# Residue replacements in a minibinder against a cnidarian UspA domain protein

The target was a UspA domain-containing protein from Cnidaria.

Target sequence: MASKGNLNLLCVDGSSHSDRAFEWYSSHYHREGDRIGICTIHEIPYVPMGLYEDGLMLSEAAYPQLLNDSVNKSKEICETFKQRCLDIAKVNPEIYCITAEDSVGNTICKVAKDNNASTIIIGQRGLGAIRRTLLGSVSDYVVHHSHIPTIVVPATQ

Starting binder sequence: GLKELKKLLTKKFKALVELRANPNVEDYDETLMEIIDGFIEVIENAKGDPDLIKGAILNGKYAALMIKNQEIADEYEDEVYDLEYEVEKAN

Predicted complex (target, then binder):
């Protein structure tokens, strides 16, 4: 087998947190021969079925459009990070643009496991005024459930 | 009560759909902020109705994603994700 580099899975969502995580990764962690995975998970807007009497009709009109918005935004994010990988890290990344089936965190763990990721990189969202070592819901889930080394890049560098 | 919160969610969802249909308005981001504030109120107060909370969370995330000012979008997205985490920990 030809030697394959480690797969570093970057979980990105278009926020400044993802930008910061990518910048940290490319500047400090990326090594020659490493592979990069860009993982973007989108969720679909939802209105509960019993919310109002004609909610089905509003849902039928709105949700295809909102879904398409979410999908298009995810594709834009993937293309942005793909170009950054090519320009900065000189790597053509593997792209995982996926609709969440259960939750964002669960989906990340599945992608990482199915593709034998060596490391997961996630940008931490901003914390409240209380200084704590609390992780956001996605980061917390991934740290506890992926069983893969996970790097959480702080909101402030 | 829950009845008022369901009305609030519906009202804000309708406003979101209307704004999406006519997005070229001067106060676009401010309108989205008011819409998301409504979803946040639902998340914070809809005790015992996980379906209502889930709807508010997902619509809040979508709305925050559409804010044009990135700093504001980040702040609102962070708030909705923090609330989601708190809801999940409480269950």
């Amino acid at each position: 087998m030809a030697s394959k580099g480690n797969l570093n899975l970057l979980c990105v969502d278009g926020s400044s947190h993802s930008d910061r995580a990518f910048e940290w990764y490319s500047s400090h962690y990326h090594r020659e021969g490493d592979r990069i995975g860009i993982c973007t998970i989108h969720e679909i807007p939802y209105v509960p079925m019993g919310l109002y009497e004609d909610g089905l009709m509003l849902s039928e009109a709105a949700y295809p459009q909102l879904l398409n918005d979410s999908v298009n935004k995810s594709k834009e994010i993937c293309e942005t990070f793909k170009q950054r990988c090519l320009d900065i890290a000189k790597v053509n990344p593997e792209i995982y643009c996926i609709t969440a089936e259960d939750s964002v965190g669960n989906t990340i763990c599945k992608v990482a496991k199915d593709n034998n990721a060596s490391t997961i990189i996630i940008g931490q969202r901003g914390l409240g005024a209380i200084r704590r070592t609390l992780l956001g819901s996605v980061s917390d889930y991934v740290v506890h459930h992926s069983h893969i080394p996970t790097i959480v890049v702080p909101a402030t560098q | 009560g829950l009845k008022e919160l369901k009305k609030l969610l519906t009202k804000k969802f309708k406003a979101l759909v209307e704004l999406r249909a006519n997005p070229n308005v001067e106060d676009y981001d401010e309108t989205l902020m008011e819409i998301i504030d409504g979803f946040i109120e639902v998340i914070e107060n809809a005790k015992g109705d996980p379906d209502l909370i889930k709807g508010a969370i997902l619509n809040g995330k979508y709305a925050a994603l559409m804010i044009k000012n990135q700093e504001i979008a980040d702040e609102y997205e962070d708030e909705v994700y923090d609330l989601e985490y708190e809801v999940e920990k409480a269950n």

All structures and binding effects described here are computed estimates that only experiments could confirm.

1. By the model's reckoning, the M66N/E84Q mutant was about as good a binder as its parent, the starting design. Binder M66 had rested against target D69, whereas asparagine only grazed target K73. Glutamine removed a negative charge near target E43 but made no lasting contact. Neither replacement was kept.

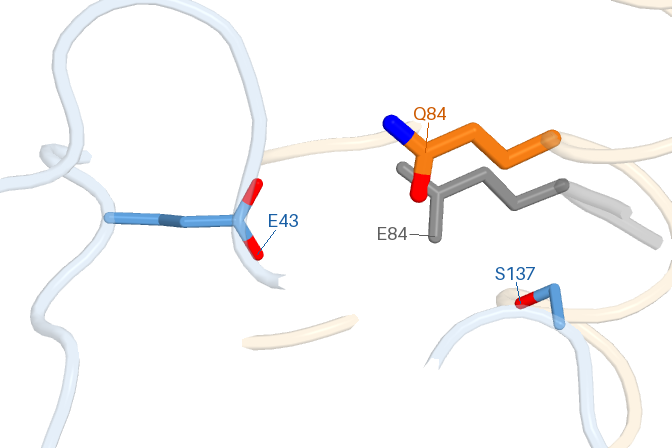
E84Q beside target E43 and S137, with the old side chain gray, the new one orange and target residues blue. Only one of the repeated predictions is pictured each time, with dashes for its possible hydrogen bonds; a bond that most other predictions lack is treated as absent in the text.

2. In this model, V17A with L52V appeared to leave the binder far worse at binding. Binder V17 had packed against target A62, and binder L52 had brushed target P48. Both replacements shortened hydrophobic side chains, possibly loosening the packing, but the mutant could not be placed reliably on the target. The parent stayed.

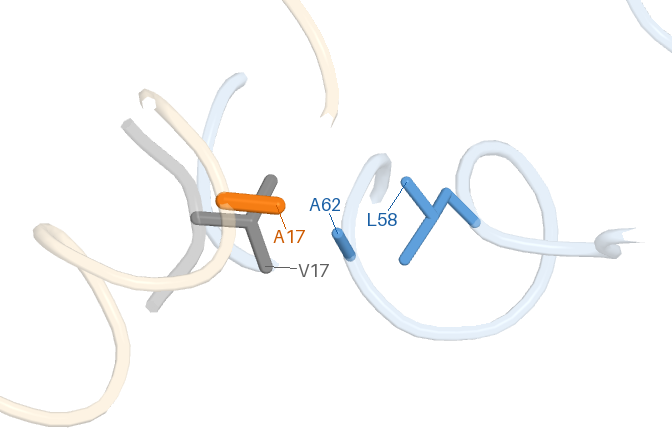
V17A with target L58 and A62.

3. The predicted interaction made by the E77M mutant gained strength over the parent. The glutamate had lain near target D13, another negative charge, while methionine packed against target R125. A flexible, neutral side chain probably relieved repulsion and added nonpolar contact. This mutant became the parent.

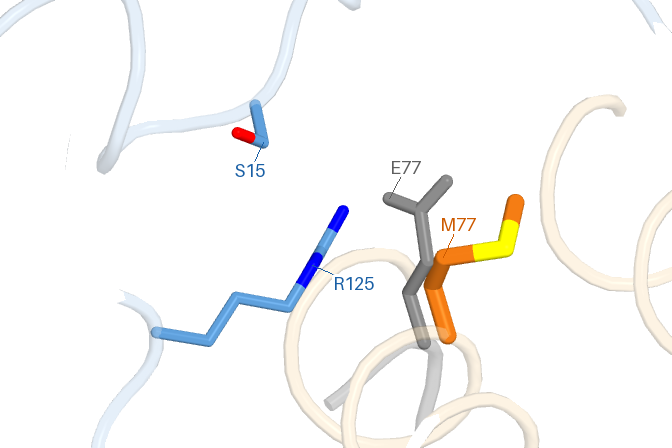
E77M with target S15 and R125.

4. Given R20T and L65R, the model expected improved binding. Threonine gave up the salt bridge from binder R20 to target D69 but still packed against target Q65 and L66. Binder R65 retained the leucine's contact with target K73 and added hydrogen bonds to target S70 and S74. Binder K6 and T10 also engaged target D54, and K6 paired with target E53. The new polar contacts may have outweighed the lost bridge. Both replacements were carried forward.

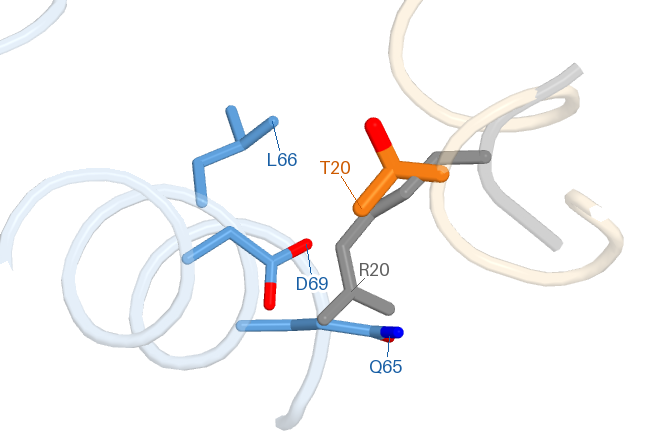
R20T with target Q65, L66 and D69.

5. The model reckoned the Y62F mutant about as good a binder as the parent. Like tyrosine, phenylalanine lay against target P45, L66 and S70, and it also touched target D69. The ring therefore seemed to suffice without its hydroxyl. The parent was retained.

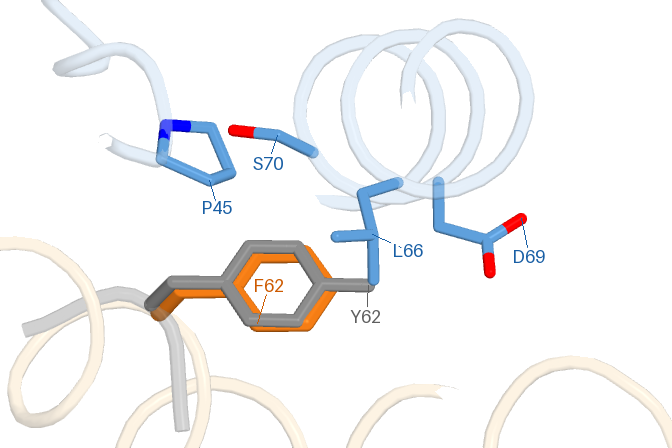
Y62F with target P45, L66, D69 and S70.

6. Y62D with Y85R appeared to leave the modelled binder far worse at binding, with no dependable placement on the target. Both replacements exchanged a ring for a charge. Aspartate would plausibly suit target P45 and L66 poorly, but binder Y85 had also packed against target S137, so either change could have been responsible. Both were discarded.

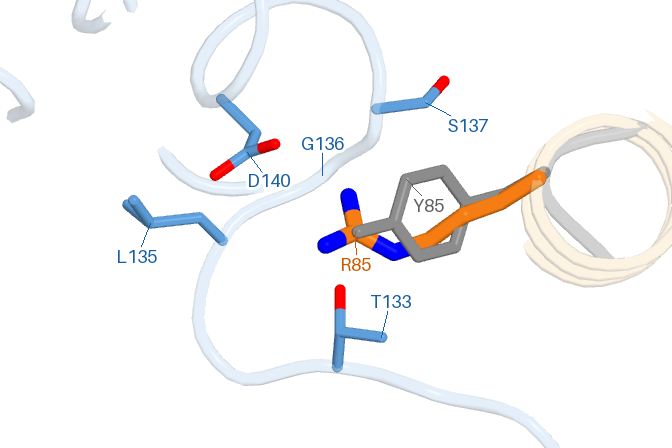
Y85R with target T133, L135, G136, S137 and D140.

7. The computed interaction made by the D51Q/D74E mutant lost much strength against the parent. Binder D51 had hydrogen-bonded to target Y46 and the backbone of target M49, whereas glutamine held no lasting contact. Binder E74 preserved the aspartate's hydrogen bonds to target S16. This pointed to position 51 as the likelier cause, without isolating it. Neither replacement was kept.

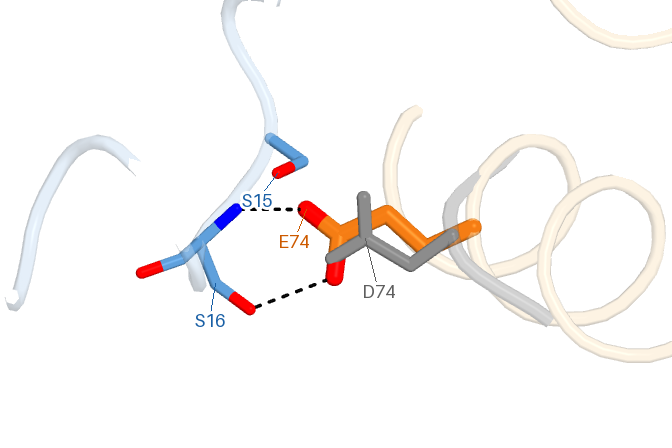
D74E with target S15 and S16.

8. With E86I, the model expected essentially unaltered binding. The glutamate had made no persistent contact, while isoleucine reached target I130. This hydrophobic pairing, perhaps too peripheral to matter, brought no evident benefit, and the parent stood.

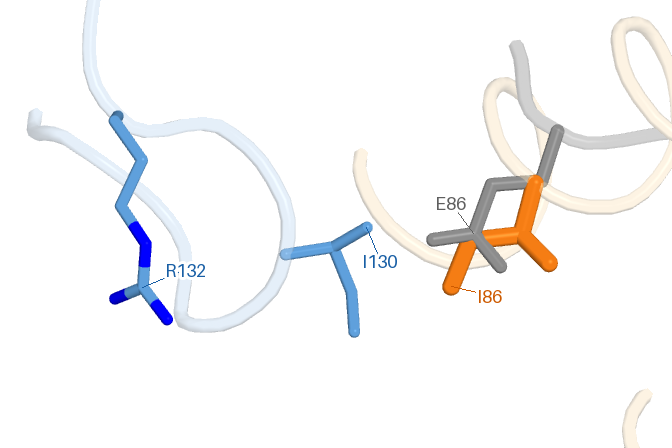
E86I with target I130 and R132.

9. By the model's estimate, the K6V/R65F mutant was a weaker binder than the parent. Valine touched target L51 but lost the salt bridge from binder K6 to target E53. Phenylalanine packed against target S70, K73 and I77 but lacked the arginine's hydrogen bonds to target S70 and S74. Nonpolar packing apparently did not compensate for the polar contacts, and both replacements were dropped.

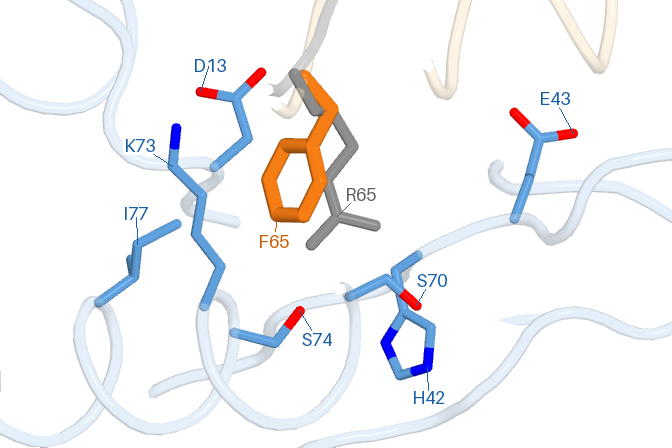
R65F with target D13, H42, E43, S70, K73, S74 and I77.

10. In this model, L9F with D51K left the binder much worse at binding. Phenylalanine kept the leucine's contact with target L51 and added target P48. Lysine merely skimmed target Y46 and P48, losing the hydrogen bonds of binder D51. As with mutant 7, this suggested a need for the short aspartate, although a second replacement again clouded the comparison. The parent remained.

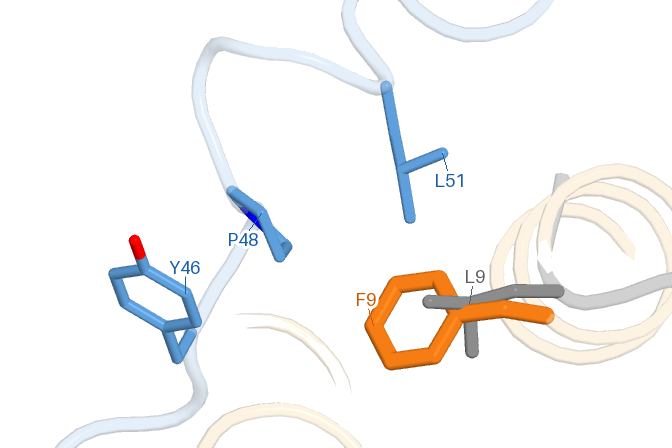
L9F with target Y46, P48 and L51.

11. The predicted interaction made by the D78E mutant was far weaker than the parent's. Binder D78 had hydrogen-bonded to target H17 and formed a salt bridge with target R125. Glutamate kept the former bond but met the backbone of target G126 instead of bridging to R125. Because the charge was unchanged, the extra methylene probably misplaced the carboxylate. Aspartate was retained.

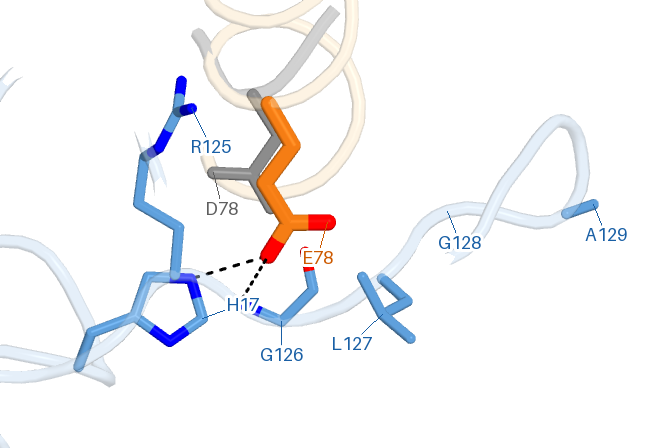
D78E with target H17, R125, G126, L127, G128 and A129.

12. Given K14N and E86D, the model expected greatly diminished binding. Binder K14 had packed against target L56, while the shorter asparagine only brushed target L58. Neither acid at binder position 86 held a contact, so losing the lysine's long aliphatic stem was the more plausible, though unproven, cause. Neither replacement was adopted.

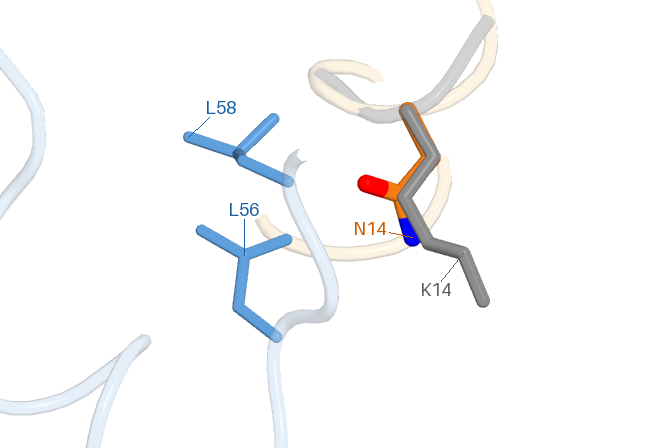
K14N with target L56 and L58.

13. By the model's reckoning, the Y62F/A73L mutant was a stronger binder than the parent. Phenylalanine packed as in mutant 5, and leucine reached target S15, where alanine had made no lasting contact. Binder M77 also settled against target D13. Since Y62F alone had made little difference to the same parent, the gain probably came from the larger residue at 73, alone or together with F62. This mutant became the parent.

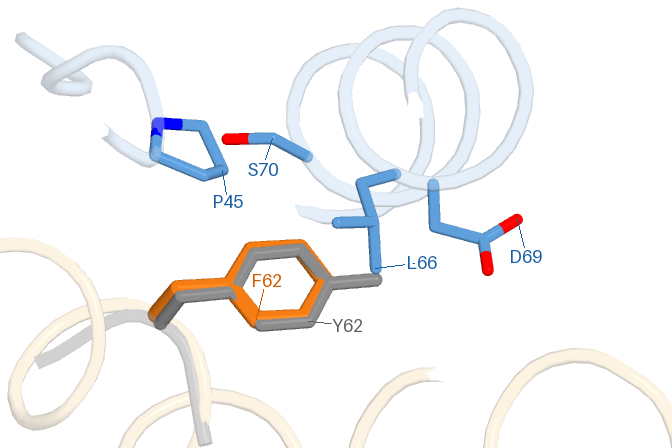
Y62F with target P45, L66, D69 and S70.

14. M66L appeared to leave the modelled binder far worse at binding. Methionine had lain against target D69 and K73, but branched leucine kept neither contact, and neighboring binder R65 lost its hydrogen bond to the backbone of target S70. Yet asparagine had been tolerated with little contact in mutant 1, in an earlier background, so lost packing did not fully explain the result. Methionine stayed.

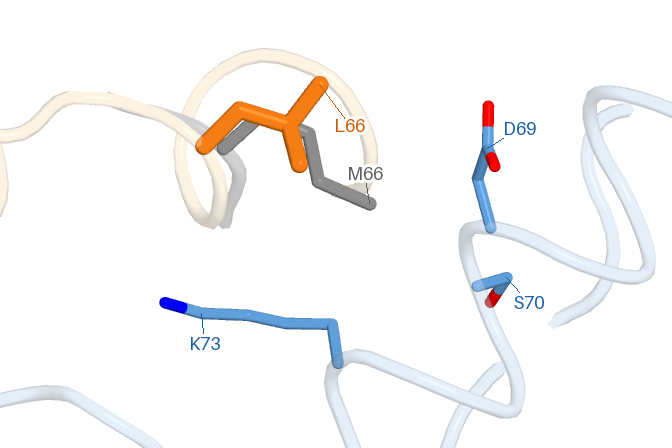
M66L with target D69, S70 and K73.

15. The computed interaction made by the L73H mutant roughly kept the parent's strength. Histidine packed against target S15 as leucine had, suggesting that reach mattered more than hydrophobicity here. Leucine was retained.

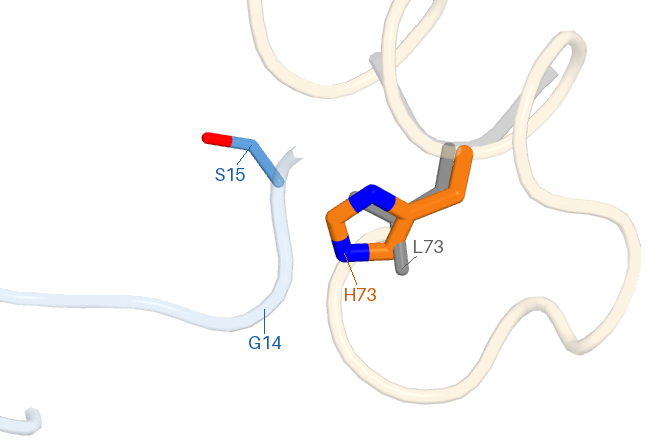
L73H with target G14 and S15.

16. Given R65L, the model expected sharply diminished binding. Restoring the original leucine preserved packing against target K73 but removed the hydrogen bonds to target S70 and S74, and binder D51 lost its hold on target Y46. This single replacement supported the inference from mutants 4 and 9 that the arginine's polar tip mattered. It was not kept.

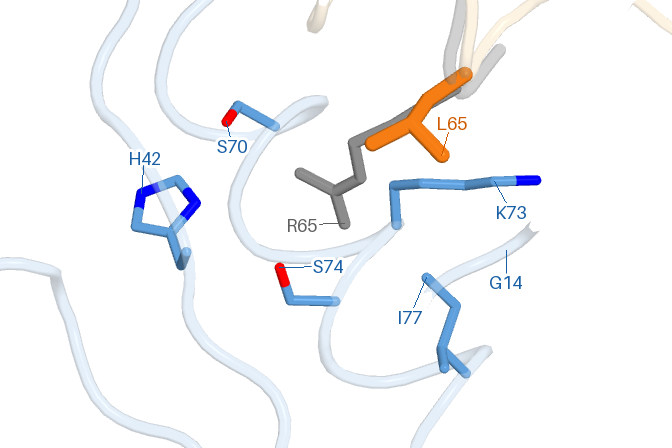
R65L with target G14, H42, S70, K73, S74 and I77.

The best design overall was mutant 13, carrying R20T, Y62F, L65R, A73L and E77M. Its predicted binding was far better than that of the starting design, and its interface was modelled with confidence.

Final binder sequence: GLKELKKLLTKKFKALVELTANPNVEDYDETLMEIIDGFIEVIENAKGDPDLIKGAILNGKFAARMIKNQEILDEYMDEVYDLEYEVEKAN

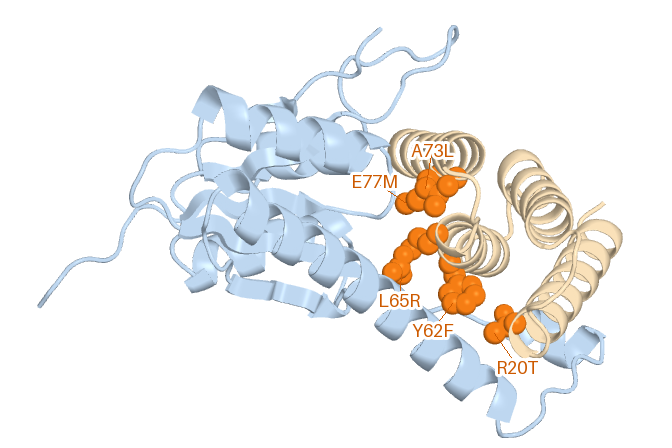
The final complex, with the target pale blue, the binder pale orange and side chains differing from the start shown as orange spheres.

Against this target, the predictions favored precisely placed polar groups alongside nonpolar packing. The clearest preferences on the binder were arginine at 65, bonding to target S70 and S74; aspartate at 78, beside target H17 and R125; neutral methionine at 77, near target D13; and methionine over leucine at 66. Paired replacements more tentatively favored aspartate at 51 for target Y46 and M49, an aromatic ring at 62 against target P45 and L66, a long side chain at 14 against target L56, and a residue larger than alanine at 73. Binder F13 against the target's hydrophobic loop, and binder N59 and K61 at target Y46 and E43, also supported the modelled interface but were never varied.

The predictions argued against an acid near target D13, hydrophobic residues at binder position 65, and trading the interface rings at 62 and 85 together for charges. Even conservative replacements such as D78E and M66L were predicted to be costly.